Side-chain changes in a nanobody against a DUF669 protein

The binder, a nanobody, covers a largely nonpolar surface on the DUF669 domain-containing protein of Negativicoccus succinicivorans. This surface runs from strands and nearby loops across a helix to the target's C-terminal tail.

Target sequence: MEQAANWKQFANTPNGEQQVRELGWGDEITQDSNNFDPFENGIYMFTVKEYEKTRTRGNEKFPPCNMAKLTLELSDGQRNVRAFDNLVLRNDLEWKIGQFFLSLGMKKENERARIDFDGAIGKSGYVKVEKKAYTNRDGQTRWRNEITRYLAPNDKELLAFVKAAADNTNPPF

Starting nanobody: QLQLVESGGGLVQAGGSMRLSCAASRNIFNYLMGWHRQAPGKQRELVAKIPLILAEYADSVKGRFTISRDNTKNTVYLQMNSLKVEDTAVYYCAAGDILSGQAYWGQGTQVTVSS

The two are predicted to dock like this:
């Protein structure tokens, strides 16, 4: 018999977005920890949660320029972890911007596309990430996921990953 | 749990066309989607798949069948043109969770191609 709180709403949110609500004084709960541990190196689904328009600081080689600060939600199908990435809007780095939009289906390979971060919000794709250490301002070692590559739908590593998943079905895809 | 419901099957004359639909009970973005078929006395075979956005086809249907997906409607289609008697089979919608590897199958829809 399902409870009135019906945890299916939480697990089945179509956009992967957690729905926040007030709990009743008699509601049942299951969660007893908050697992935000970074994922191990690998391929994960990502969803674009938000972006912020900002500027690079610039240096002697490159003046300040536009930058998109992305907030992404990574998923392995069991849990979600936030990750961040910066896309510098400079023509020598447009390949990364293109890779990002390719991964979301907003660009076709070798075709022109307009930059459209508003349209990217809520879209999903696949990324390769690494687990990286950093030192916080208190001098403590912490870990985060760092995006190494946005994966186009025809990416060889993604295709191998998908093939492995398909081969493990019964019958295989 | 993902549930899949096929529709659009039936009887059609050879040379004709038919479109199958597969409605999914939830968002299908992280699923590779496909159509399989099983003719009487034969093994179930892959007909078409669309893992993310690029379609792949069995040689026997290339140029005649087109798979497509509409993630906003959580629906996958199989457009079948220039149908042949040998296309007669039960057609199954299939989904594979790319992250977990879990497979899901519809109940199937009969396609019968008469000469």
């Amino acid at each position: 018999m399902e409870q009135a709180a019906n945890w299916k709403q939480f697990a089945n949110t179509p956009n992967g977005e957690q729905q926040v609500r007030e709990l009743g004084w008699g509601d049942e709960i299951t969660q007893d920890s908050n697992n935000f541990d970074p994922f191990e190196n690998g391929i994960y689904m990502f969803t674009v949660k938000e972006y912020e328009k900002t500027r690079t600081r610039g240096n002697e080689k490159f003046p300040p320029c536009n930058m998109a600060k992305l907030t992404l939600e990574l998923s392995d199908g069991q849990r979600n972890v936030r990750a961040f990435d910066n896309l510098v809007l400079r023509n020598d780095l447009e390949w990364k911007i293109g890779q990002f939009f390719l991964s979301l289906g907003m660009k076709k390979e070798n075709e022109r596309a307009r930059i459209d971060f508003d349209g990217a919000i809520g879209k999903s794709g696949y990324v390769k990430v690494e687990k990286k250490a950093y030192t916080n301002r208190d001098g403590q070692t912490r870990w985060r996921n760092e995006i190494t590559r946005y994966l186009a739908p025809n990416d060889k590593e993604l295709l191998a990953f998908v093939k492995a998943a398909a081969d493990n079905t019964n019958p295989p895809f | 749990q993902l549930q899949l419901v096929e529709s659009g099957g039936g009887l059609v004359q050879a040379g004709g066309s038919m479109r199958l639909s597969c409605a999914a009970s939830r968002n299908i973005f992280n699923y590779l989607m496909g159509w399989h078929r099983q003719a009487p006395g034969k093994q179930r075979e892959l007909v078409a798949k669309i893992p993310l956005i690029l379609a792949e086809y069995a040689d026997s249907v290339k140029g005649r069948f087109t798979i497509s997906r509409d993630n906003t409607k959580n629906t996958v289609y199989l457009q079948m043109n220039s149908l042949k008697v040998e296309d007669t089979a039960v057609y199954y919608c299939a989904a594979g969770d790319i992250l977990s590897g879990q497979a899901y199958w519809g109940q199937g829809t009969q396609v019968t191609v008469s000469s």

All structures, and every gain or loss in binding, are computed predictions that no measurement has confirmed. Residues are numbered sequentially along each chain, not by an antibody scheme. Each design is made from and compared with the reference, the best design so far.

What happens when Phe29→His in CDR1 is paired with Gly96→Ala in CDR3? The binder's Phe29 lies against the target's Met45, Ser124, Gly125 and Tyr126, while Gly96 only grazes target Phe173.

Result: The design scores about level with the reference, and neither change is kept. His29 hydrogen-bonds to the target backbone at Ser103 and Ser124, and Ala96 meets Thr169 and Phe173. The changes may each be neutral or may offset one another.

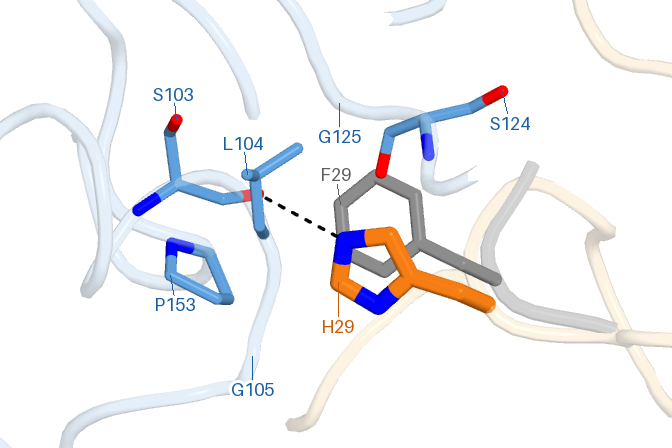
Phe29→His near target Ser103, Ser124 and Gly125, with the old binder laid onto the new pose, the old side chain gray, the new one orange and target residues blue. The close-ups each come from a single predicted structure, whose polar contacts are dashed; only those that persist from model to model count as bonds in the text.

What does Gly101→Tyr do in CDR3, where the glycine just brushes the target's Asn168 and Thr169?

Result: It scores about the same, so glycine stays. The ring rests on target Ala165, Asn168 and Thr169, but this added contact brings no predicted benefit.

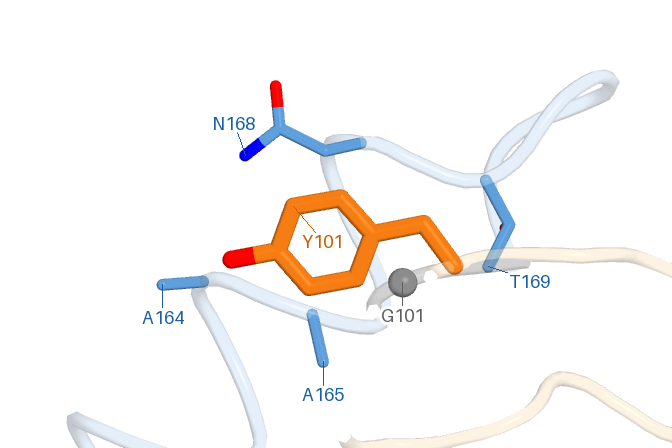
Gly101→Tyr beside target Ala165, Asn168 and Thr169.

How does Lys49→Val fare in CDR2, where the lysine leans on the target's Phe173?

Result: The two designs score alike, and lysine remains. Valine also touches Phe173, suggesting that nonpolar contact serves here with or without a positive charge.

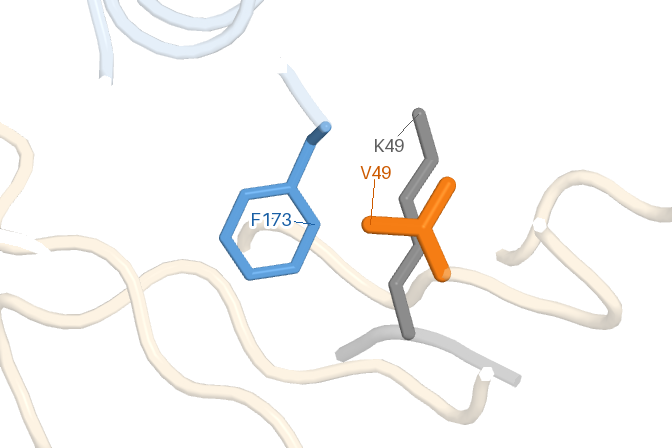
Lys49→Val next to target Phe173.

The binder's Leu32, in CDR1, sits against target Ala166 and Phe173. What follows from Leu32→Tyr?

Result: This design scores below the reference and is dropped. Its pose cannot be modelled reliably, so the new contacts are unknown. One possibility is that tyrosine's hydroxyl is poorly accommodated among these nonpolar groups.

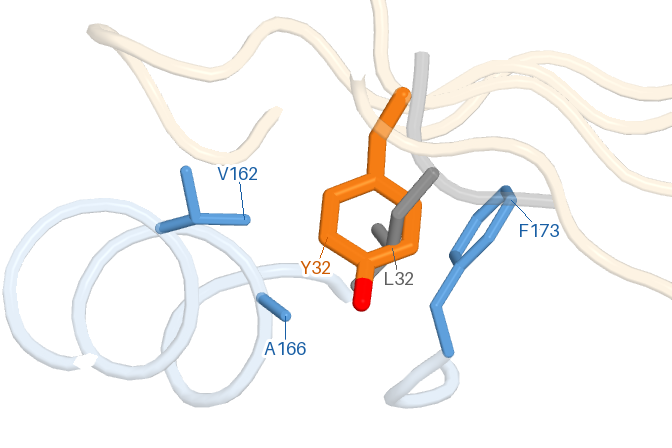
Leu32→Tyr with target Val162, Ala166 and Phe173.

What about Leu32→Asp at that same site, together with Ile53→Ala in CDR2, where isoleucine touches target Pro153?

Result: The pair scores below the reference, which stands. The model gives no dependable placement for this binder. Burying aspartate's charge would probably be costly, but shortening Ile53 may also contribute.

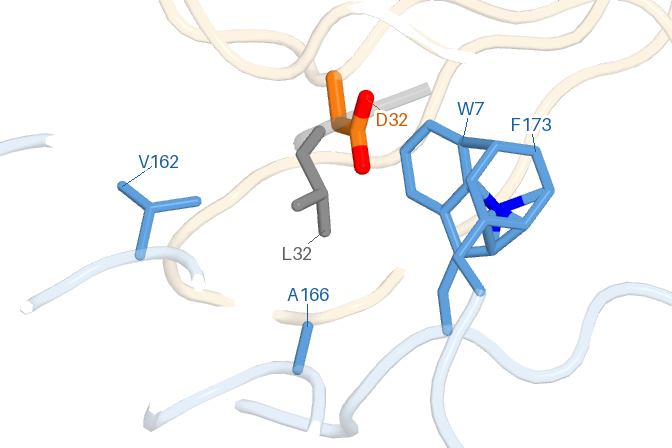
Leu32→Asp with target Val162, Ala166 and Phe173.

What comes of combining Pro51→Phe in CDR2 with Leu99→Phe in CDR3? The proline contacts target Val162, and the leucine lies on the target loop at Asp76 and Gly77.

Result: The design scores far above the reference and replaces it. Phe51 reaches target Tyr126, Leu158 and Val162, while Phe99 settles against Tyr44, Met45, Asp76, Tyr126 and Phe161. The rings probably fill hydrophobic space between strands and helix, though neither can be credited alone.

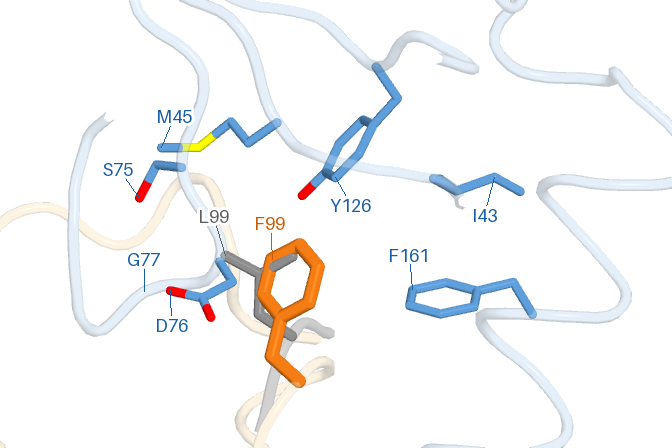
Leu99→Phe among target Met45, Asp76, Tyr126 and Phe161.

What is the effect of Leu54→Val in CDR2, where leucine touches the target's Asn154 and Leu159?

Result: Valine scores above the reference and is carried forward. It touches the same target residues, so the contacts do not explain the gain.

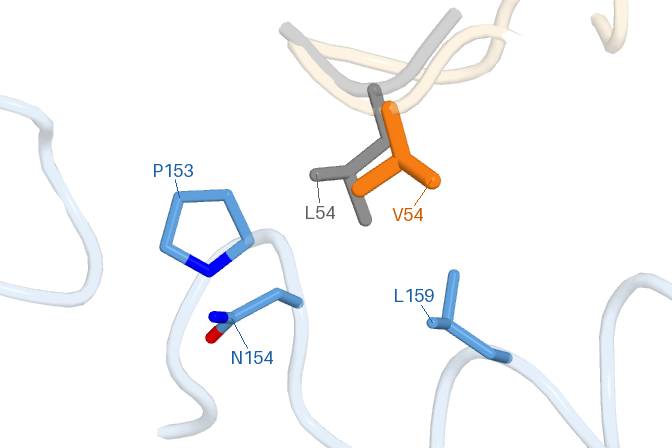
Leu54→Val beside target Pro153, Asn154 and Leu159.

With that valine against target Asn154 and Leu159, how does Val54→Tyr compare?

Result: It scores below the reference, so valine stays. Tyrosine keeps those contacts and adds target Pro153. Its ring may sit awkwardly against this loop, but the contacts give no clear cause.

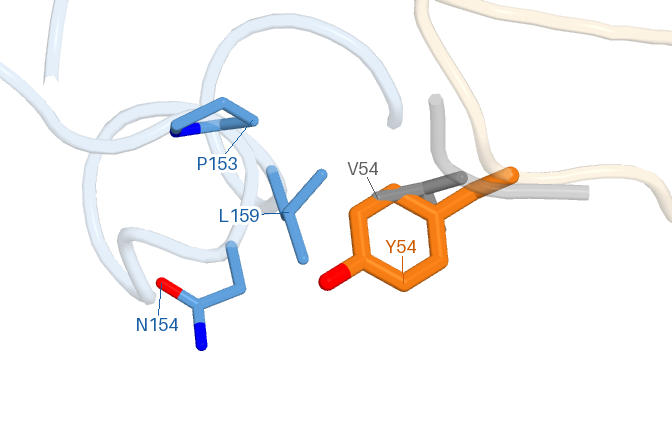
Val54→Tyr beside target Pro153, Asn154 and Leu159.

In the current reference, the binder's Leu32 touches target Val162, Ala166 and Phe173. What does Leu32→Phe do?

Result: The design scores on a par with the reference, and leucine is retained. Phenylalanine keeps these neighbours and adds target Ala165 and Thr169. A ring evidently fits, which hints that polarity was tyrosine's problem here, although tyrosine was tested in an earlier reference.

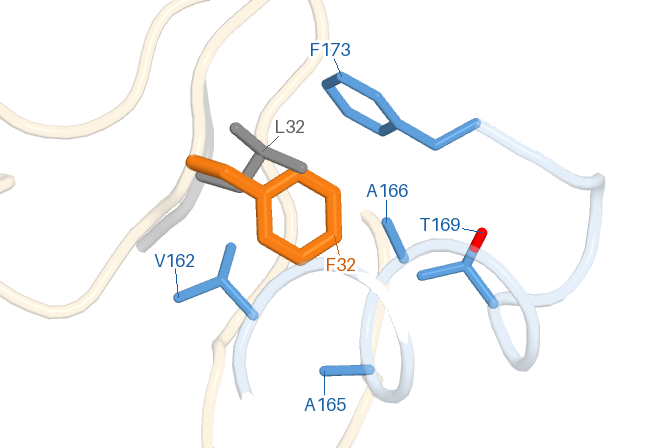
Leu32→Phe among target Val162, Ala165, Ala166, Thr169 and Phe173.

How does Gly96→Glu fare in CDR3, where glycine has only glancing contact with target Thr169 and Phe173?

Result: It scores about even and is not kept. Glutamate lies along target Ala165, Ala166, Thr169 and Phe173 and hydrogen-bonds to the Ala166 backbone. Meanwhile, binder Leu32 loses target Ala166, and binder Ala103 loses target Thr169. These losses, or the cost of partly burying a charge, may cancel the gains.

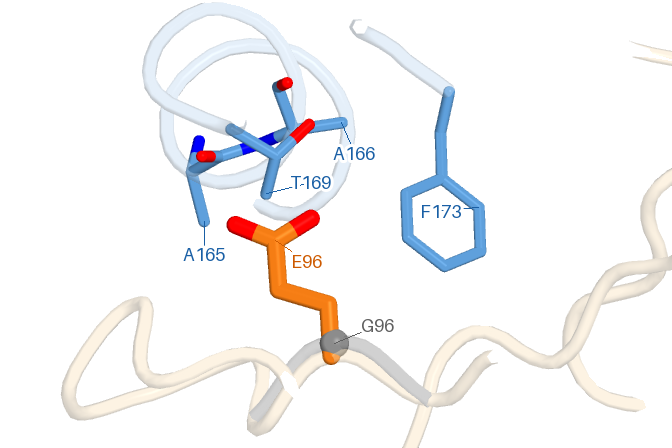
Gly96→Glu with target Ala165, Ala166, Thr169 and Phe173.

What happens with Val54→Trp, replacing the CDR2 valine that rests on target Asn154 and Leu159?

Result: Tryptophan scores much like valine, which stays. It keeps target Leu159 and trades Asn154 for Lys163. Since so large a residue is tolerated, size alone cannot explain the order at this position.

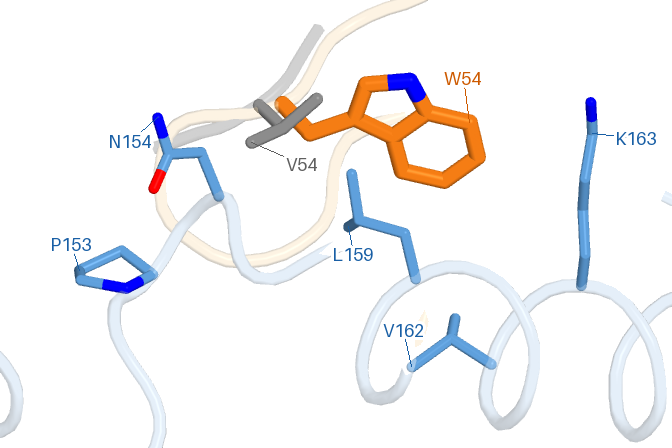
Val54→Trp near target Asn154, Leu159 and Lys163.

The binder's Phe51 sits against target Tyr126, Leu158 and Val162. What does Phe51→Trp bring?

Result: The change scores below the reference and is set aside. Tryptophan retains Tyr126 and Val162 but loses Leu158, suggesting that the wider ring cannot seat itself as phenylalanine does.

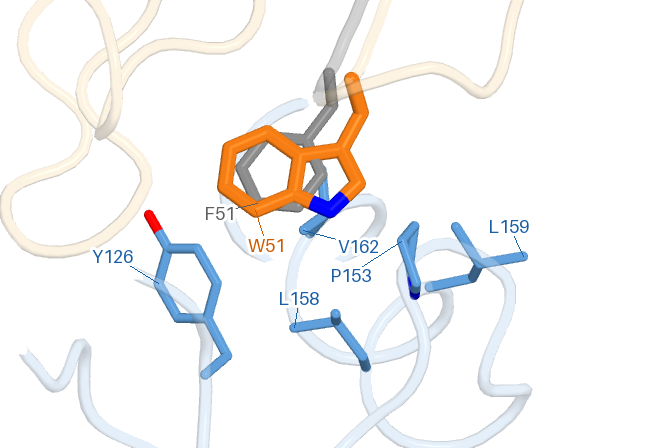
Phe51→Trp among target Tyr126, Leu158 and Val162.

What follows from Asn27→Ala in CDR1, where the reference's asparagine makes no consistent contact with the target?

Result: The design scores level with the reference, and asparagine remains. Alanine finds no lasting partner either, so this side chain probably contributes little.

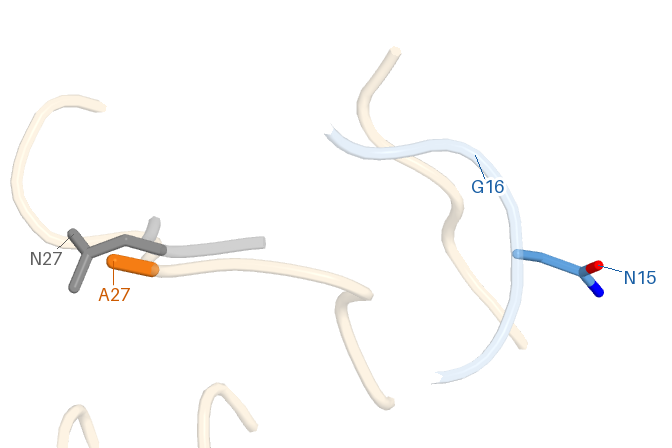
Asn27→Ala near target Asn15 and Gly16.

How does Phe99→Tyr compare, given that this CDR3 ring touches target Tyr44, Asp76, Tyr126 and Phe161 in the reference?

Result: Tyrosine scores below phenylalanine, which is kept. It hydrogen-bonds to the target backbone at Ile43 and Met45 and still meets Tyr44, Asp76 and Phe161, but loses Tyr126. Binder Ala103 also parts from target Thr169. Satisfying the hydroxyl may pull the ring out of place, at a cost the hydrogen bonds do not repay.

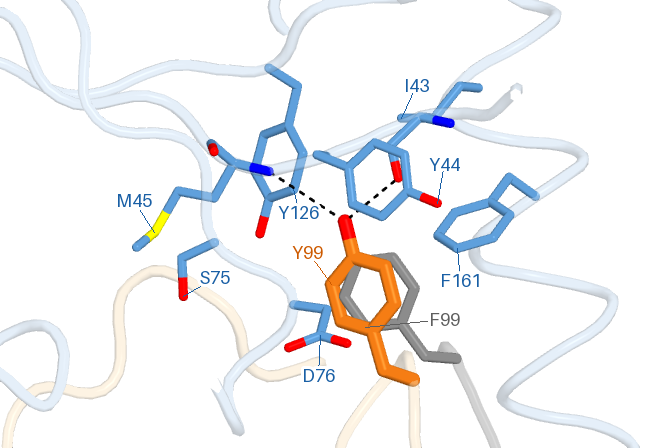
Phe99→Tyr among target Ile43, Tyr44, Met45, Asp76, Tyr126 and Phe161.

What does Gly96→Val do, where the CDR3 glycine only skims target Thr169 and Phe173?

Result: This design scores far above the reference and takes its place. Valine nestles against target Ala165, Ala166 and Phe173. Elsewhere, binder Asn30 gains a hydrogen bond to target Tyr126, framework His36 gains one to the backbone of target Pro172, and framework Arg44 meets target Pro171, while binder Leu32 loses Ala166. A branched nonpolar group may fill the gap between helix and tail more fully than alanine, without glutamate's charge.

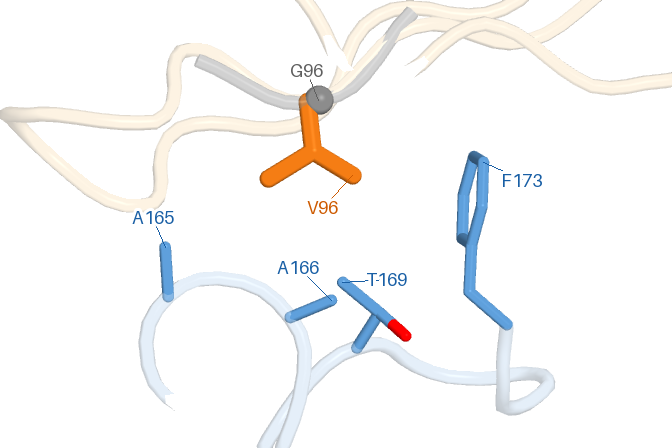
Gly96→Val with target Ala165, Ala166, Thr169 and Phe173.

The best design overall carries Pro51→Phe, Leu54→Val, Gly96→Val and Leu99→Phe, and scores far above the start in predicted binding. Its interface is modelled with confidence.

Final nanobody: QLQLVESGGGLVQAGGSMRLSCAASRNIFNYLMGWHRQAPGKQRELVAKIFLIVAEYADSVKGRFTISRDNTKNTVYLQMNSLKVEDTAVYYCAAVDIFSGQAYWGQGTQVTVSS

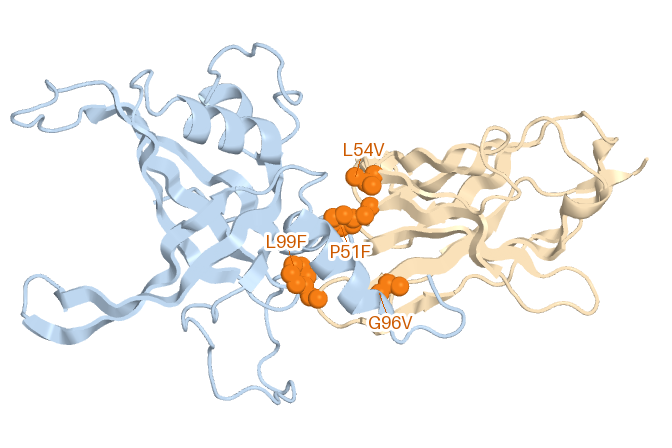
The whole final complex, with the target pale blue, the binder pale orange and side chains that differ from the start as orange spheres.

What does this target want from a binder? The predictions favor closely fitted nonpolar side chains around its Tyr126 and the neighbouring helix. Phenylalanines at binder positions 51 and 99, favored as a pair, cover this patch alongside Phe29, Leu52 and Ile98. Nearby, at binder position 54, valine is preferred to leucine or tyrosine, with tryptophan about equal to it.

Around the target's Phe173, the predictions favor valine at binder position 96 and leucine or phenylalanine at 32, while 49 accepts lysine or valine. The binder's framework helps hold the tail through His36, Arg44, Leu46 and Trp105.

They disfavor tyrosine at binder positions 32, 54 and 99, tryptophan at 51, and possibly aspartate at 32, which was tested only alongside another change. Extra contacts or hydrogen bonds do not by themselves raise predicted binding, and on this surface a nonpolar side chain of fitting shape appears to matter more.